The target is a DUF2922 domain-containing protein from Schwartzia succinivorans, and the sequence used here may represent one domain of it. The site under study combines a helical face with neighbouring strands and loops. All structures and outcomes described here come from computation, not from experiment.

Target sequence: MTDTLKMTFNLEDGKTTSISLASPKESITAEEVKPVMENIITKEAILVKGQKAVSIKDAVVRTVEEHKLF

The binder is a nanobody with three binding loops, CDR1, CDR2 and CDR3. Residues are numbered sequentially along each chain, not by an antibody convention.

Starting nanobody: QVQLVESGGGLVQPGGSLRLSCAASGSISDLFQVGWYRQAPGEQRESVASMSILMPDTYADSVKGRFTISRDNAKNTVALQMNSLKPEDTAVYYCHALTFGPYGLEHYWGQGTQVTVSS

Folding the sequences together gives this model.
Amino acid sequence: MTDTLKMTFNLEDGKTTSISLASPKESITAEEVKPVMENIITKEAILVKGQKAVSIKDAVVRTVEEHKLF
Amino acid sequence: QVQLVESGGGLVQPGGSLRLSCAASGSISDLFQVGWYRQAPGEQRESVASMSILMPDTYADSVKGRFTISRDNAKNTVALQMNSLKPEDTAVYYCHALTFGPYGLEHYWGQGTQVTVSS
């Protein structure tokens, strides 16, 4: 079973981009994720084709479980 | 720019304890990851312990169960509690931080504090 945190940002041009982190903390909360995403925006750490991230869009934890059949 | 200053190193007997502290310029809550590395003479620098806002704490196998990393938001410091110290723990211990910047993840290091475990 694998968990991935996907953080999605709005860019200056209206498009979006995402950063994914493998194996986030168990039971991670919005209060933990939002400040990190705000810091990423404030530090201008995302640049996609010259466009900066300007706001938070969403964050999700995706869990993948595989059941082997053979 | 982040400046990191370690304290709490010293000489201790085997089986003893020490508590290292790292003070950061600015808020430690703004750092993506903080942790401790160590380097003994003639060896490569190695990760000892780390903590992140979004990722689980990590420890080197050689220190699990003996060392605990913690954060003190009121003092704006990161600490490393080192119990059951062994001569093999003798090293210079460095505070380390990762933060986001315009050119990617940025690494910051303290100047180090000596820990000596000796009979």
């Amino acid at each position: 079973m694998t968990d991935t945190l996907k953080m999605t940002f709005n860019l200056e041009d209206g498009k979006t981009t995402s950063i994914s982190l493998a194996s986030p903390k168990e039971s991670i909360t919005a209060e933990e994720v939002k400040p990190v995403m705000e810091n990423i925006i404030t530090k201008e750490a995302i640049l996609v084709k010259g466009q900066k991230a300007v706001s938070i869009k969403d964050a999700v934890v995706r869990t993948v479980e595989e059941h082997k059949l053979f | 720019q982040v400046q990191l200053v370690e304290s709490g190193g010293g000489l201790v007997q085997p089986g003893g304890s020490l508590r290292l502290s790292c003070a950061a310029s600015g808020s430690i809550s703004d750092l993506f990851q903080v942790g401790w590395y160590r380097q003994a003479p003639g060896e490569q620098r190695e990760s000892v312990a780390s903590m992140s806002i979004l990722m689980p704490d990590t420890y080197a196998d050689s220190v699990k169960g003996r060392f605990t990393i913690s954060r003190d938001n009121a003092k704006n410091t990161v600490a490393l509690q080192m119990n059951s110290l062994k001569p093999e723990d003798t090293a210079v211990y460095y505070c380390h931080a990762l933060t986001f910047g315009p050119y990617g993840l940025e690494h910051y290091w303290g100047q180090g504090t000596q820990v000596t475990v000796s009979s």

In the starting model, the binder's Phe32 in CDR1 rests on the target's Leu21 and Val36. CDR2 runs past target Lys25 and reaches nonpolar residues of the strands and helix, while CDR3 meets target Ile40 and Ala45. Each design carries one mutation and is compared with the parent sequence, meaning the best sequence found up to that point.

The first design changes leucine 54 to glutamate in CDR2. The leucine lies among the target's Met7, Leu21, Ile28, Glu32, Val33 and Val36, and its backbone forms a hydrogen bond with that of Lys25. The mutation is likely a major setback for binding. The variant cannot be placed on the target with confidence, so its contacts are unknown. A carboxylate would probably be costly to bury in this largely nonpolar pocket, and the target's Glu32 may also repel it.

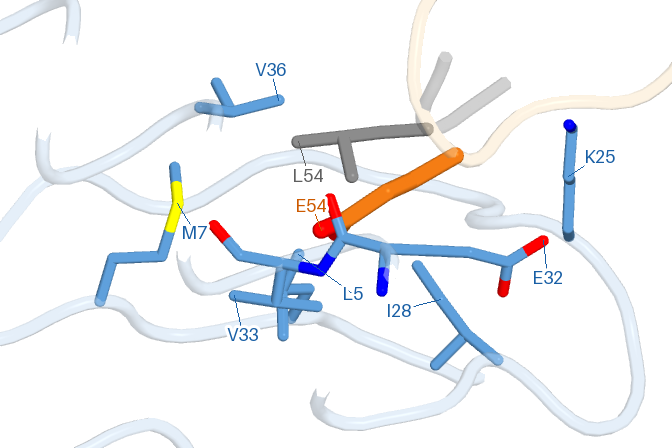
Leucine 54 to glutamate, laid onto the parent's pose, with the old side chain in gray, the new one in orange and target residues, including Met7, Ile28, Glu32 and Val36, in blue. Throughout, dashed lines are the polar contacts of just the one model drawn; the discussion ignores those that don't recur across predictions.

Another CDR2 design changes serine 52 to aspartate. The serine makes a backbone hydrogen bond to the target's Lys25. According to the prediction, this variant binds worse than the parent sequence. Aspartate keeps the hydrogen bond but forms no salt bridge with the lysine. The binder's Met55 gains contact with target Leu21 and Ser23, while its Phe32 loses Leu21. These shifts suggest a small rearrangement of the loops, but do not clearly explain the decline.

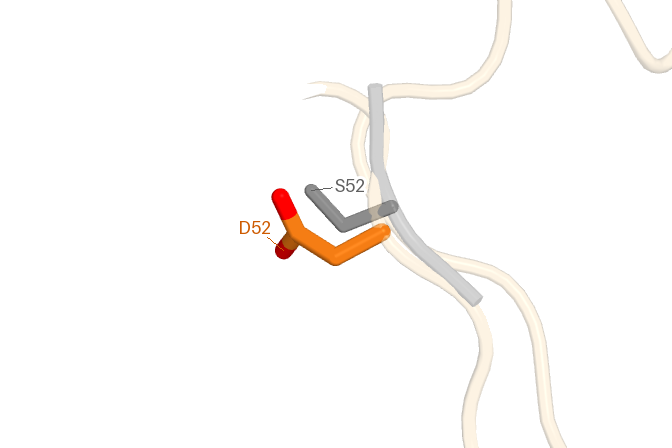
Serine 52 to aspartate, with no target residue near enough to be drawn.

Further along CDR2, proline 56 is changed to arginine. The proline leans against the target's Lys25. The mutation registers as a rise in predicted affinity, and the variant becomes the parent sequence. Arginine forms a salt bridge with target Asp3 and a backbone-to-backbone hydrogen bond with Ser23. The binder's Leu54 now also reaches target Leu5, and its Met55 meets Leu21. Replacing proline frees a backbone amide and loosens the loop's geometry, while the long, positive side chain can reach an acidic partner. Both effects may contribute.

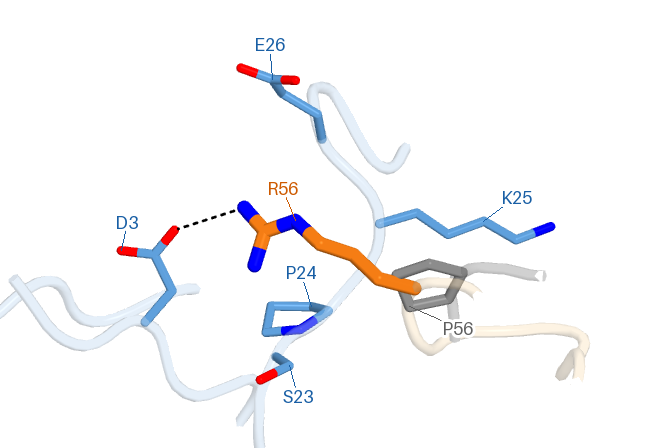
Proline 56 to arginine, shown with target Asp3 and Ser23 through Glu26.

In CDR3, proline 102 is changed to arginine. This proline only grazes the target's Lys43, Glu44 and Ala45. With the mutation, computed binding comes out stronger than for the parent sequence, and Arg102 is carried forward alongside Arg56. The new residue forms a salt bridge with target Glu44 and a backbone-to-backbone hydrogen bond with Lys43. The binder's Tyr103 adds a similar hydrogen bond with Glu44, and its Phe100 gains contact with target Val36 and Lys43. The loop appears to settle more closely along the target, which presumably outweighs placing the arginine near the like charge of target Lys52.

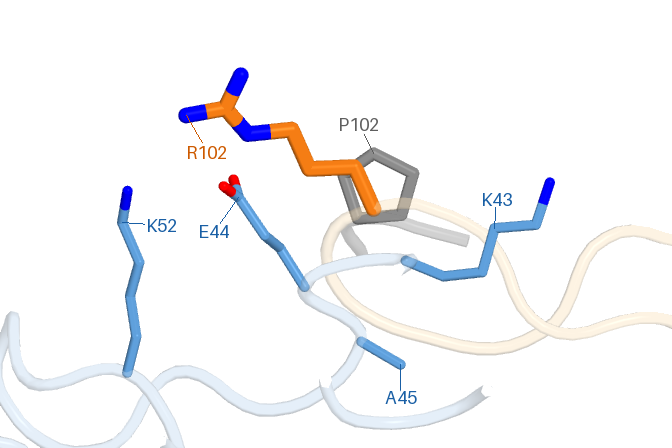
Proline 102 to arginine, shown with target Lys43, Glu44, Ala45 and Lys52.

The next design changes isoleucine 53 to leucine in CDR2. The isoleucine touches the target's Val36 and makes a backbone hydrogen bond to Lys25. This mutation moves predicted binding up, and it joins the two arginines in the parent sequence. Leucine makes the same contacts, so they do not account for the gain. Its side chain branches one carbon further from the backbone, which may suit the loop or the surface of Val36 better.

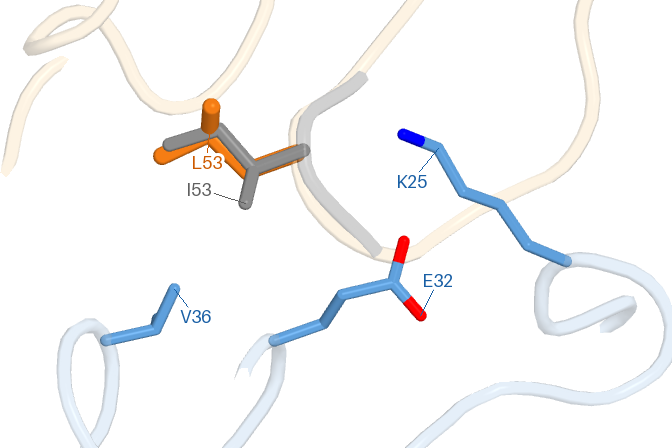
Isoleucine 53 to leucine, shown with target Lys25, Glu32 and Val36.

At the adjacent position, serine 52 is changed to tryptophan. The serine still makes its backbone hydrogen bond to the target's Lys25. With this mutation, affinity will probably stay about the same, and the parent sequence is retained. The hydrogen bond persists, and the large ring finds no target surface to cover. The binder's Met55 gains target Ala22 and Ser23, while its Phe32 loses Val36. The side chain at position 52 seems to lie outside the interface, where there is room for bulk but little reward for it.

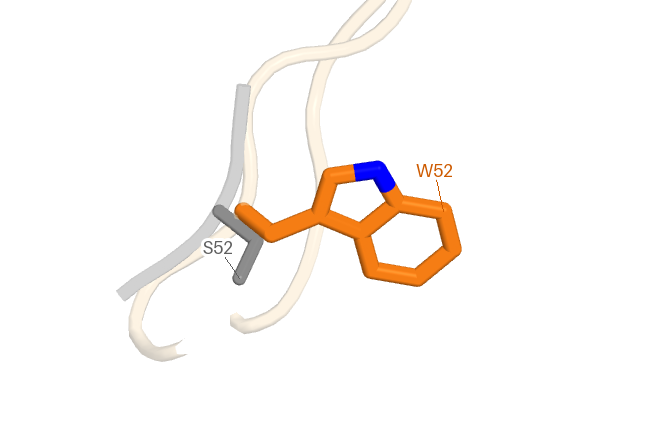
Serine 52 to tryptophan, with no target residue within drawing range.

In CDR3, phenylalanine 100 is changed to leucine. In the parent sequence, the ring lies against the target's Ile40, Lys43 and Ala45. The mutation is likely a setback for binding and is not kept. Leucine retains Ala45 but trades the other two partners for target Ile19, and the pose shifts. The binder's Asp30 gains a hydrogen bond to target Asn39 and a salt bridge with Lys43. However, its Arg102 and Tyr103 lose their bonds to target Glu44, and its Phe32 leaves Val36. The broad ring may be needed to hold CDR3 in register, since the new polar contacts do not appear to compensate.

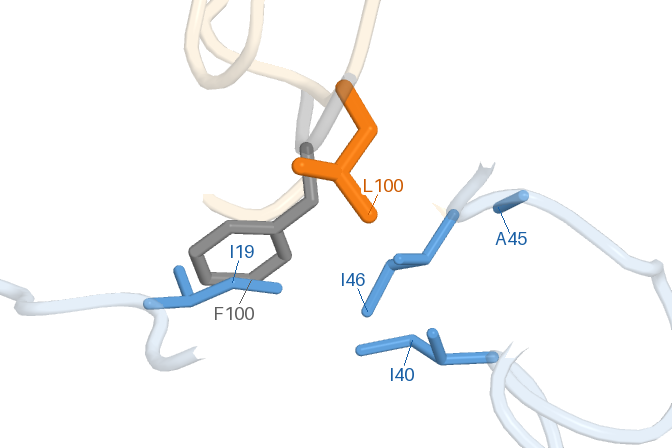
Phenylalanine 100 to leucine, with the parent laid onto the new pose, shown with target Ile19, Ile40, Ala45 and Ile46.

Also in CDR3, tyrosine 103 is changed to tryptophan. The tyrosine rests on the target's Leu47 and forms a backbone-to-backbone hydrogen bond with Glu44. According to the prediction, the variant binds much as the parent sequence does, so tyrosine stays. Tryptophan preserves both interactions and adds none. One aromatic ring probably covers the available surface of Leu47 already.

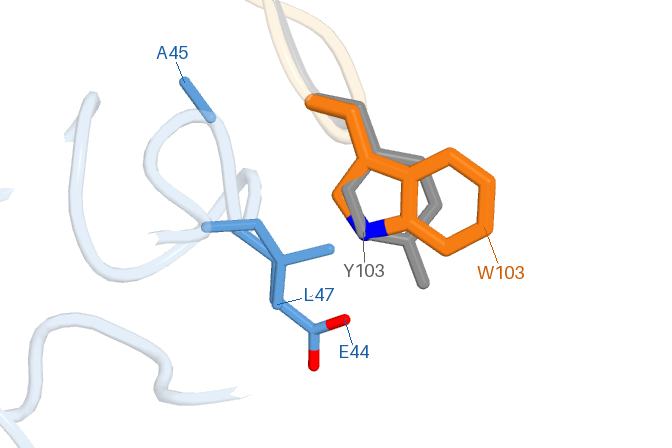
Tyrosine 103 to tryptophan, shown with target Glu44, Ala45 and Leu47.

Returning to CDR2, leucine 54 is changed to phenylalanine. The leucine is now surrounded by the target's Leu5, Met7, Leu21, Ile28, Val33 and Val36, with its backbone bonded to Lys25. The mutation registers as a steep fall in predicted affinity and is discarded. Phenylalanine keeps all these contacts and adds target Glu32, while the binder's Arg56 gains Pro24. Nearby, though, the binder's Phe32 and Leu53 both lose target Val36, and its Phe100 loses Lys43. The ring may be too large for the pocket and prop its neighbours away from the helix. Taken with the glutamate result, this suggests that the pocket selects for shape as well as nonpolar character.

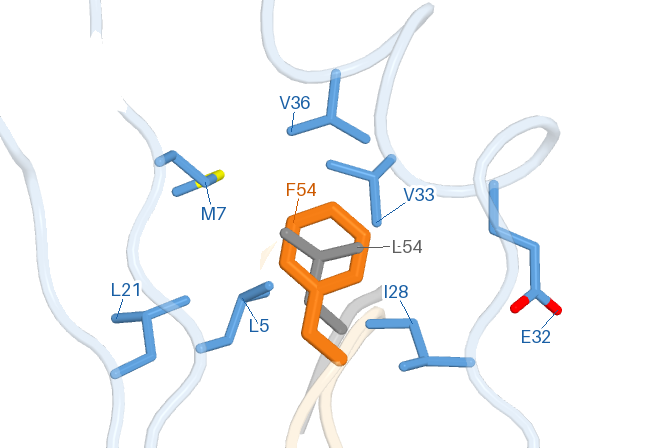
Leucine 54 to phenylalanine, shown with target Leu5, Met7, Leu21, Ile28, Glu32, Val33 and Val36.

The next design changes serine 52 to glycine, at the CDR2 position that makes a backbone hydrogen bond to the target's Lys25. With this mutation, modelled binding comes out weaker than for the parent sequence, and serine is retained. Glycine loses the hydrogen bond and only brushes the lysine. The binder's Met55 leaves target Leu21, although its Arg56 gains contact with Ser23. Since tryptophan is tolerated while aspartate and glycine are not, an uncharged side chain here may help maintain the loop's shape, which glycine would make more flexible.

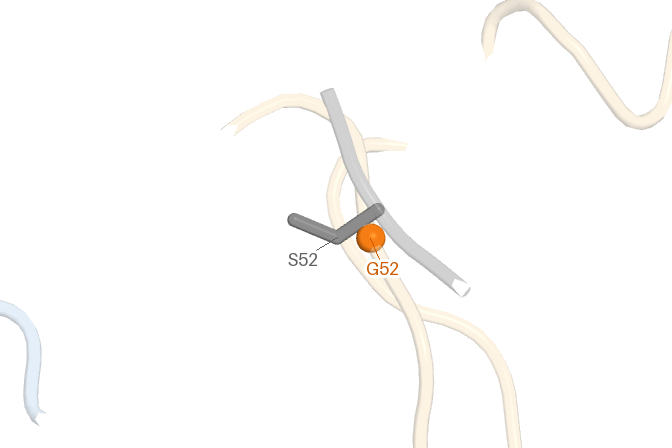
Serine 52 to glycine, with no target residue close enough to appear.

In CDR3, glycine 104 is changed to arginine. The glycine forms a backbone-to-backbone hydrogen bond with the target's Ala45. This mutation leaves predicted binding essentially flat, and the parent sequence stands. Arginine loses the hydrogen bond and makes only glancing contact with Ala45, which suggests that this bond contributes little. Unlike the arginines at binder positions 56 and 102, this one finds no acidic partner.

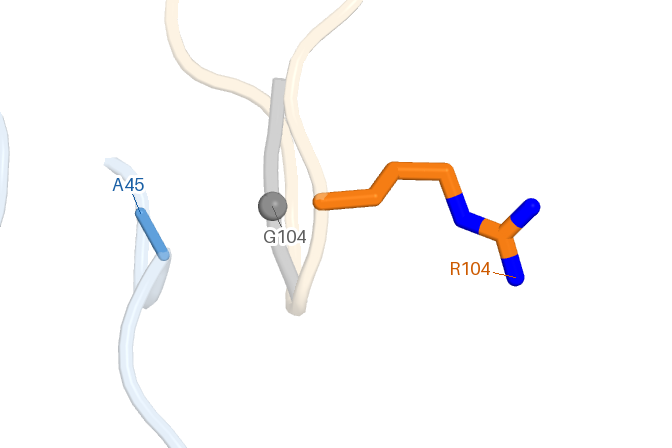
Glycine 104 to arginine, shown with target Ala45.

One residue earlier, tyrosine 103 is changed to phenylalanine. The tyrosine contacts the target's Leu47 through its side chain and Glu44 through its backbone. Affinity will probably be little changed by this mutation, and it is not adopted. Both interactions survive removal of the hydroxyl group. All three aromatic residues thus behave alike here, consistent with a simple nonpolar contact beside a hydrogen bond that does not depend on the side chain.

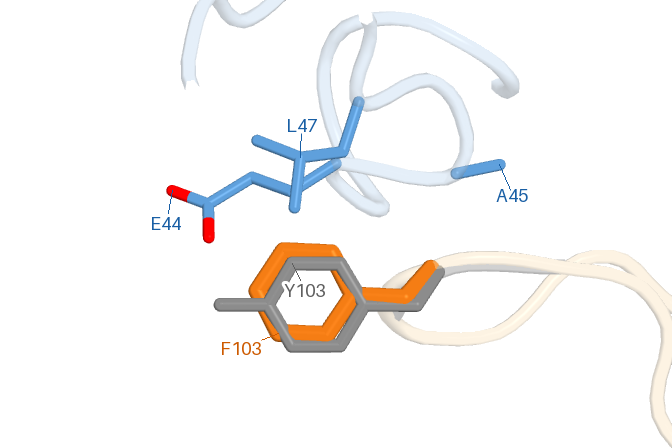
Tyrosine 103 to phenylalanine, shown with target Glu44, Ala45 and Leu47.

In CDR2, arginine 56 is changed to phenylalanine. The arginine forms a salt bridge with the target's Asp3 and a backbone-to-backbone hydrogen bond with Ser23. The mutation is likely a step back for binding, so arginine stays. Phenylalanine keeps the hydrogen bond and lies along target Ser23, Pro24, Lys25 and Glu26, but the salt bridge is gone. Contact with this mostly polar loop appears to be a poor substitute for the charge pair. The earlier gain over proline therefore probably owes something to the arginine side chain itself.

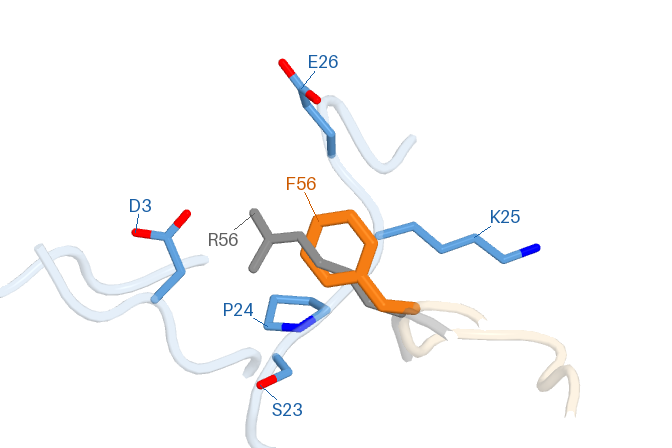
Arginine 56 to phenylalanine, shown with target Asp3, Ser23, Pro24, Lys25 and Glu26.

A further CDR3 design changes phenylalanine 100 to asparagine, replacing the ring that touches the target's Ile40, Lys43 and Ala45. According to the prediction, this variant binds far worse than the parent sequence, which is retained. Asparagine still touches Lys43 and Ala45 and adds a hydrogen bond to target Asn39, but it loses Ile40. Leucine loses the same contact and carries a smaller penalty. The order of the three residues suggests that this patch favors a large nonpolar surface, which a single hydrogen bond cannot replace.

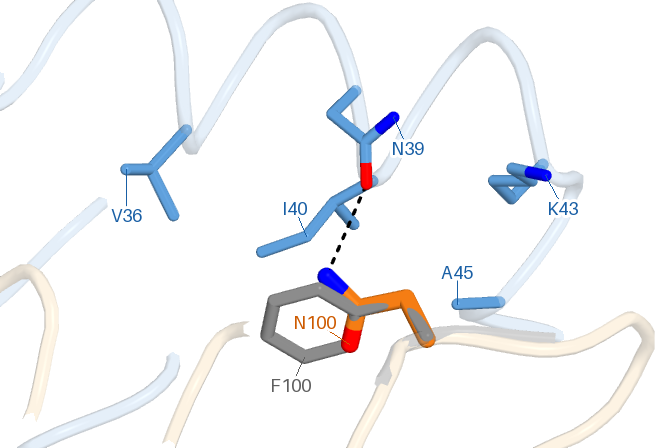
Phenylalanine 100 to asparagine, shown with target Val36, Asn39, Ile40, Lys43 and Ala45.

In CDR1, phenylalanine 32 is changed to serine. The ring spans the target's Leu21 and Val36. The mutation registers as a large drop in predicted affinity and is not kept. Serine makes no consistent contact with the target, and the binder's Gly104 loses its hydrogen bond with target Ala45. As that bond seems dispensable in the arginine 104 design, the likelier cause is lost nonpolar contact, at two target residues that also line the pocket for the binder's Leu54.

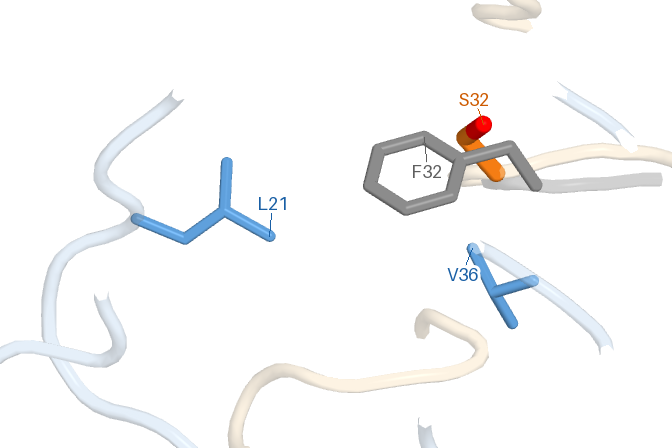
Phenylalanine 32 to serine, shown with target Leu21 and Val36.

In CDR3, glycine 101 is changed to alanine. The glycine makes only marginal contact with the target's Lys43, Glu44 and Ala45. With this mutation, computed binding comes out about equal to that of the parent sequence, and glycine is retained. Alanine touches the same residues just as lightly. The loop appears to accommodate a methyl group without putting it to use.

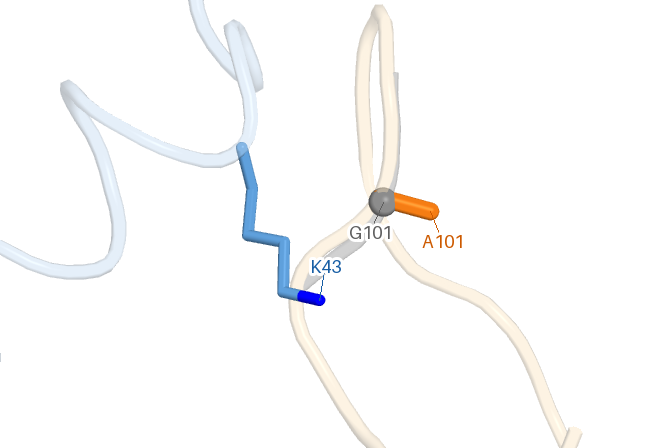
Glycine 101 to alanine, shown with target Lys43.

The best design overall carries three mutations: isoleucine 53 to leucine, proline 56 to arginine and proline 102 to arginine. It is predicted to bind far better than the starting nanobody, and its interface is modelled with confidence.

Final nanobody: QVQLVESGGGLVQPGGSLRLSCAASGSISDLFQVGWYRQAPGEQRESVASMSLLMRDTYADSVKGRFTISRDNAKNTVALQMNSLKPEDTAVYYCHALTFGRYGLEHYWGQGTQVTVSS

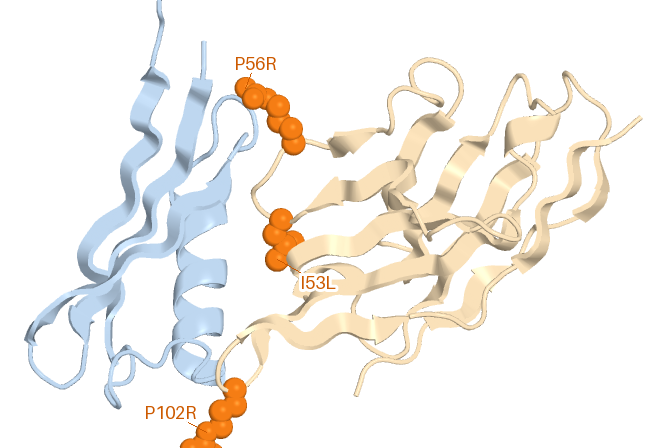
The whole final complex, with the target in pale blue, the binder in pale orange and the side chains that differ from the start as orange spheres.

The predictions favor a binder with three well-fitted nonpolar anchors. Leucine at position 54 fills the pocket formed by the target's Leu5, Met7, Leu21, Ile28, Val33 and Val36. Phenylalanine at position 32 covers target Leu21 and Val36, and phenylalanine at position 100 covers target Ile40, Lys43 and Ala45. Around these anchors, the models favor arginine at binder positions 56 and 102, paired with target Asp3 and Glu44, and loop backbones that can hydrogen bond along the target's Ser23 to Lys25 and Lys43 to Ala45. On the binder, leucine is preferred to isoleucine at position 53, any of the three aromatic residues tested serves at 103, and positions 101 and 104 tolerate the substitutions tried without benefit. The predictions argue against a negative charge or an aromatic ring at 54, smaller or polar replacements for the two phenylalanines, proline at 56 or 102, phenylalanine in place of Arg56, and aspartate or glycine at 52.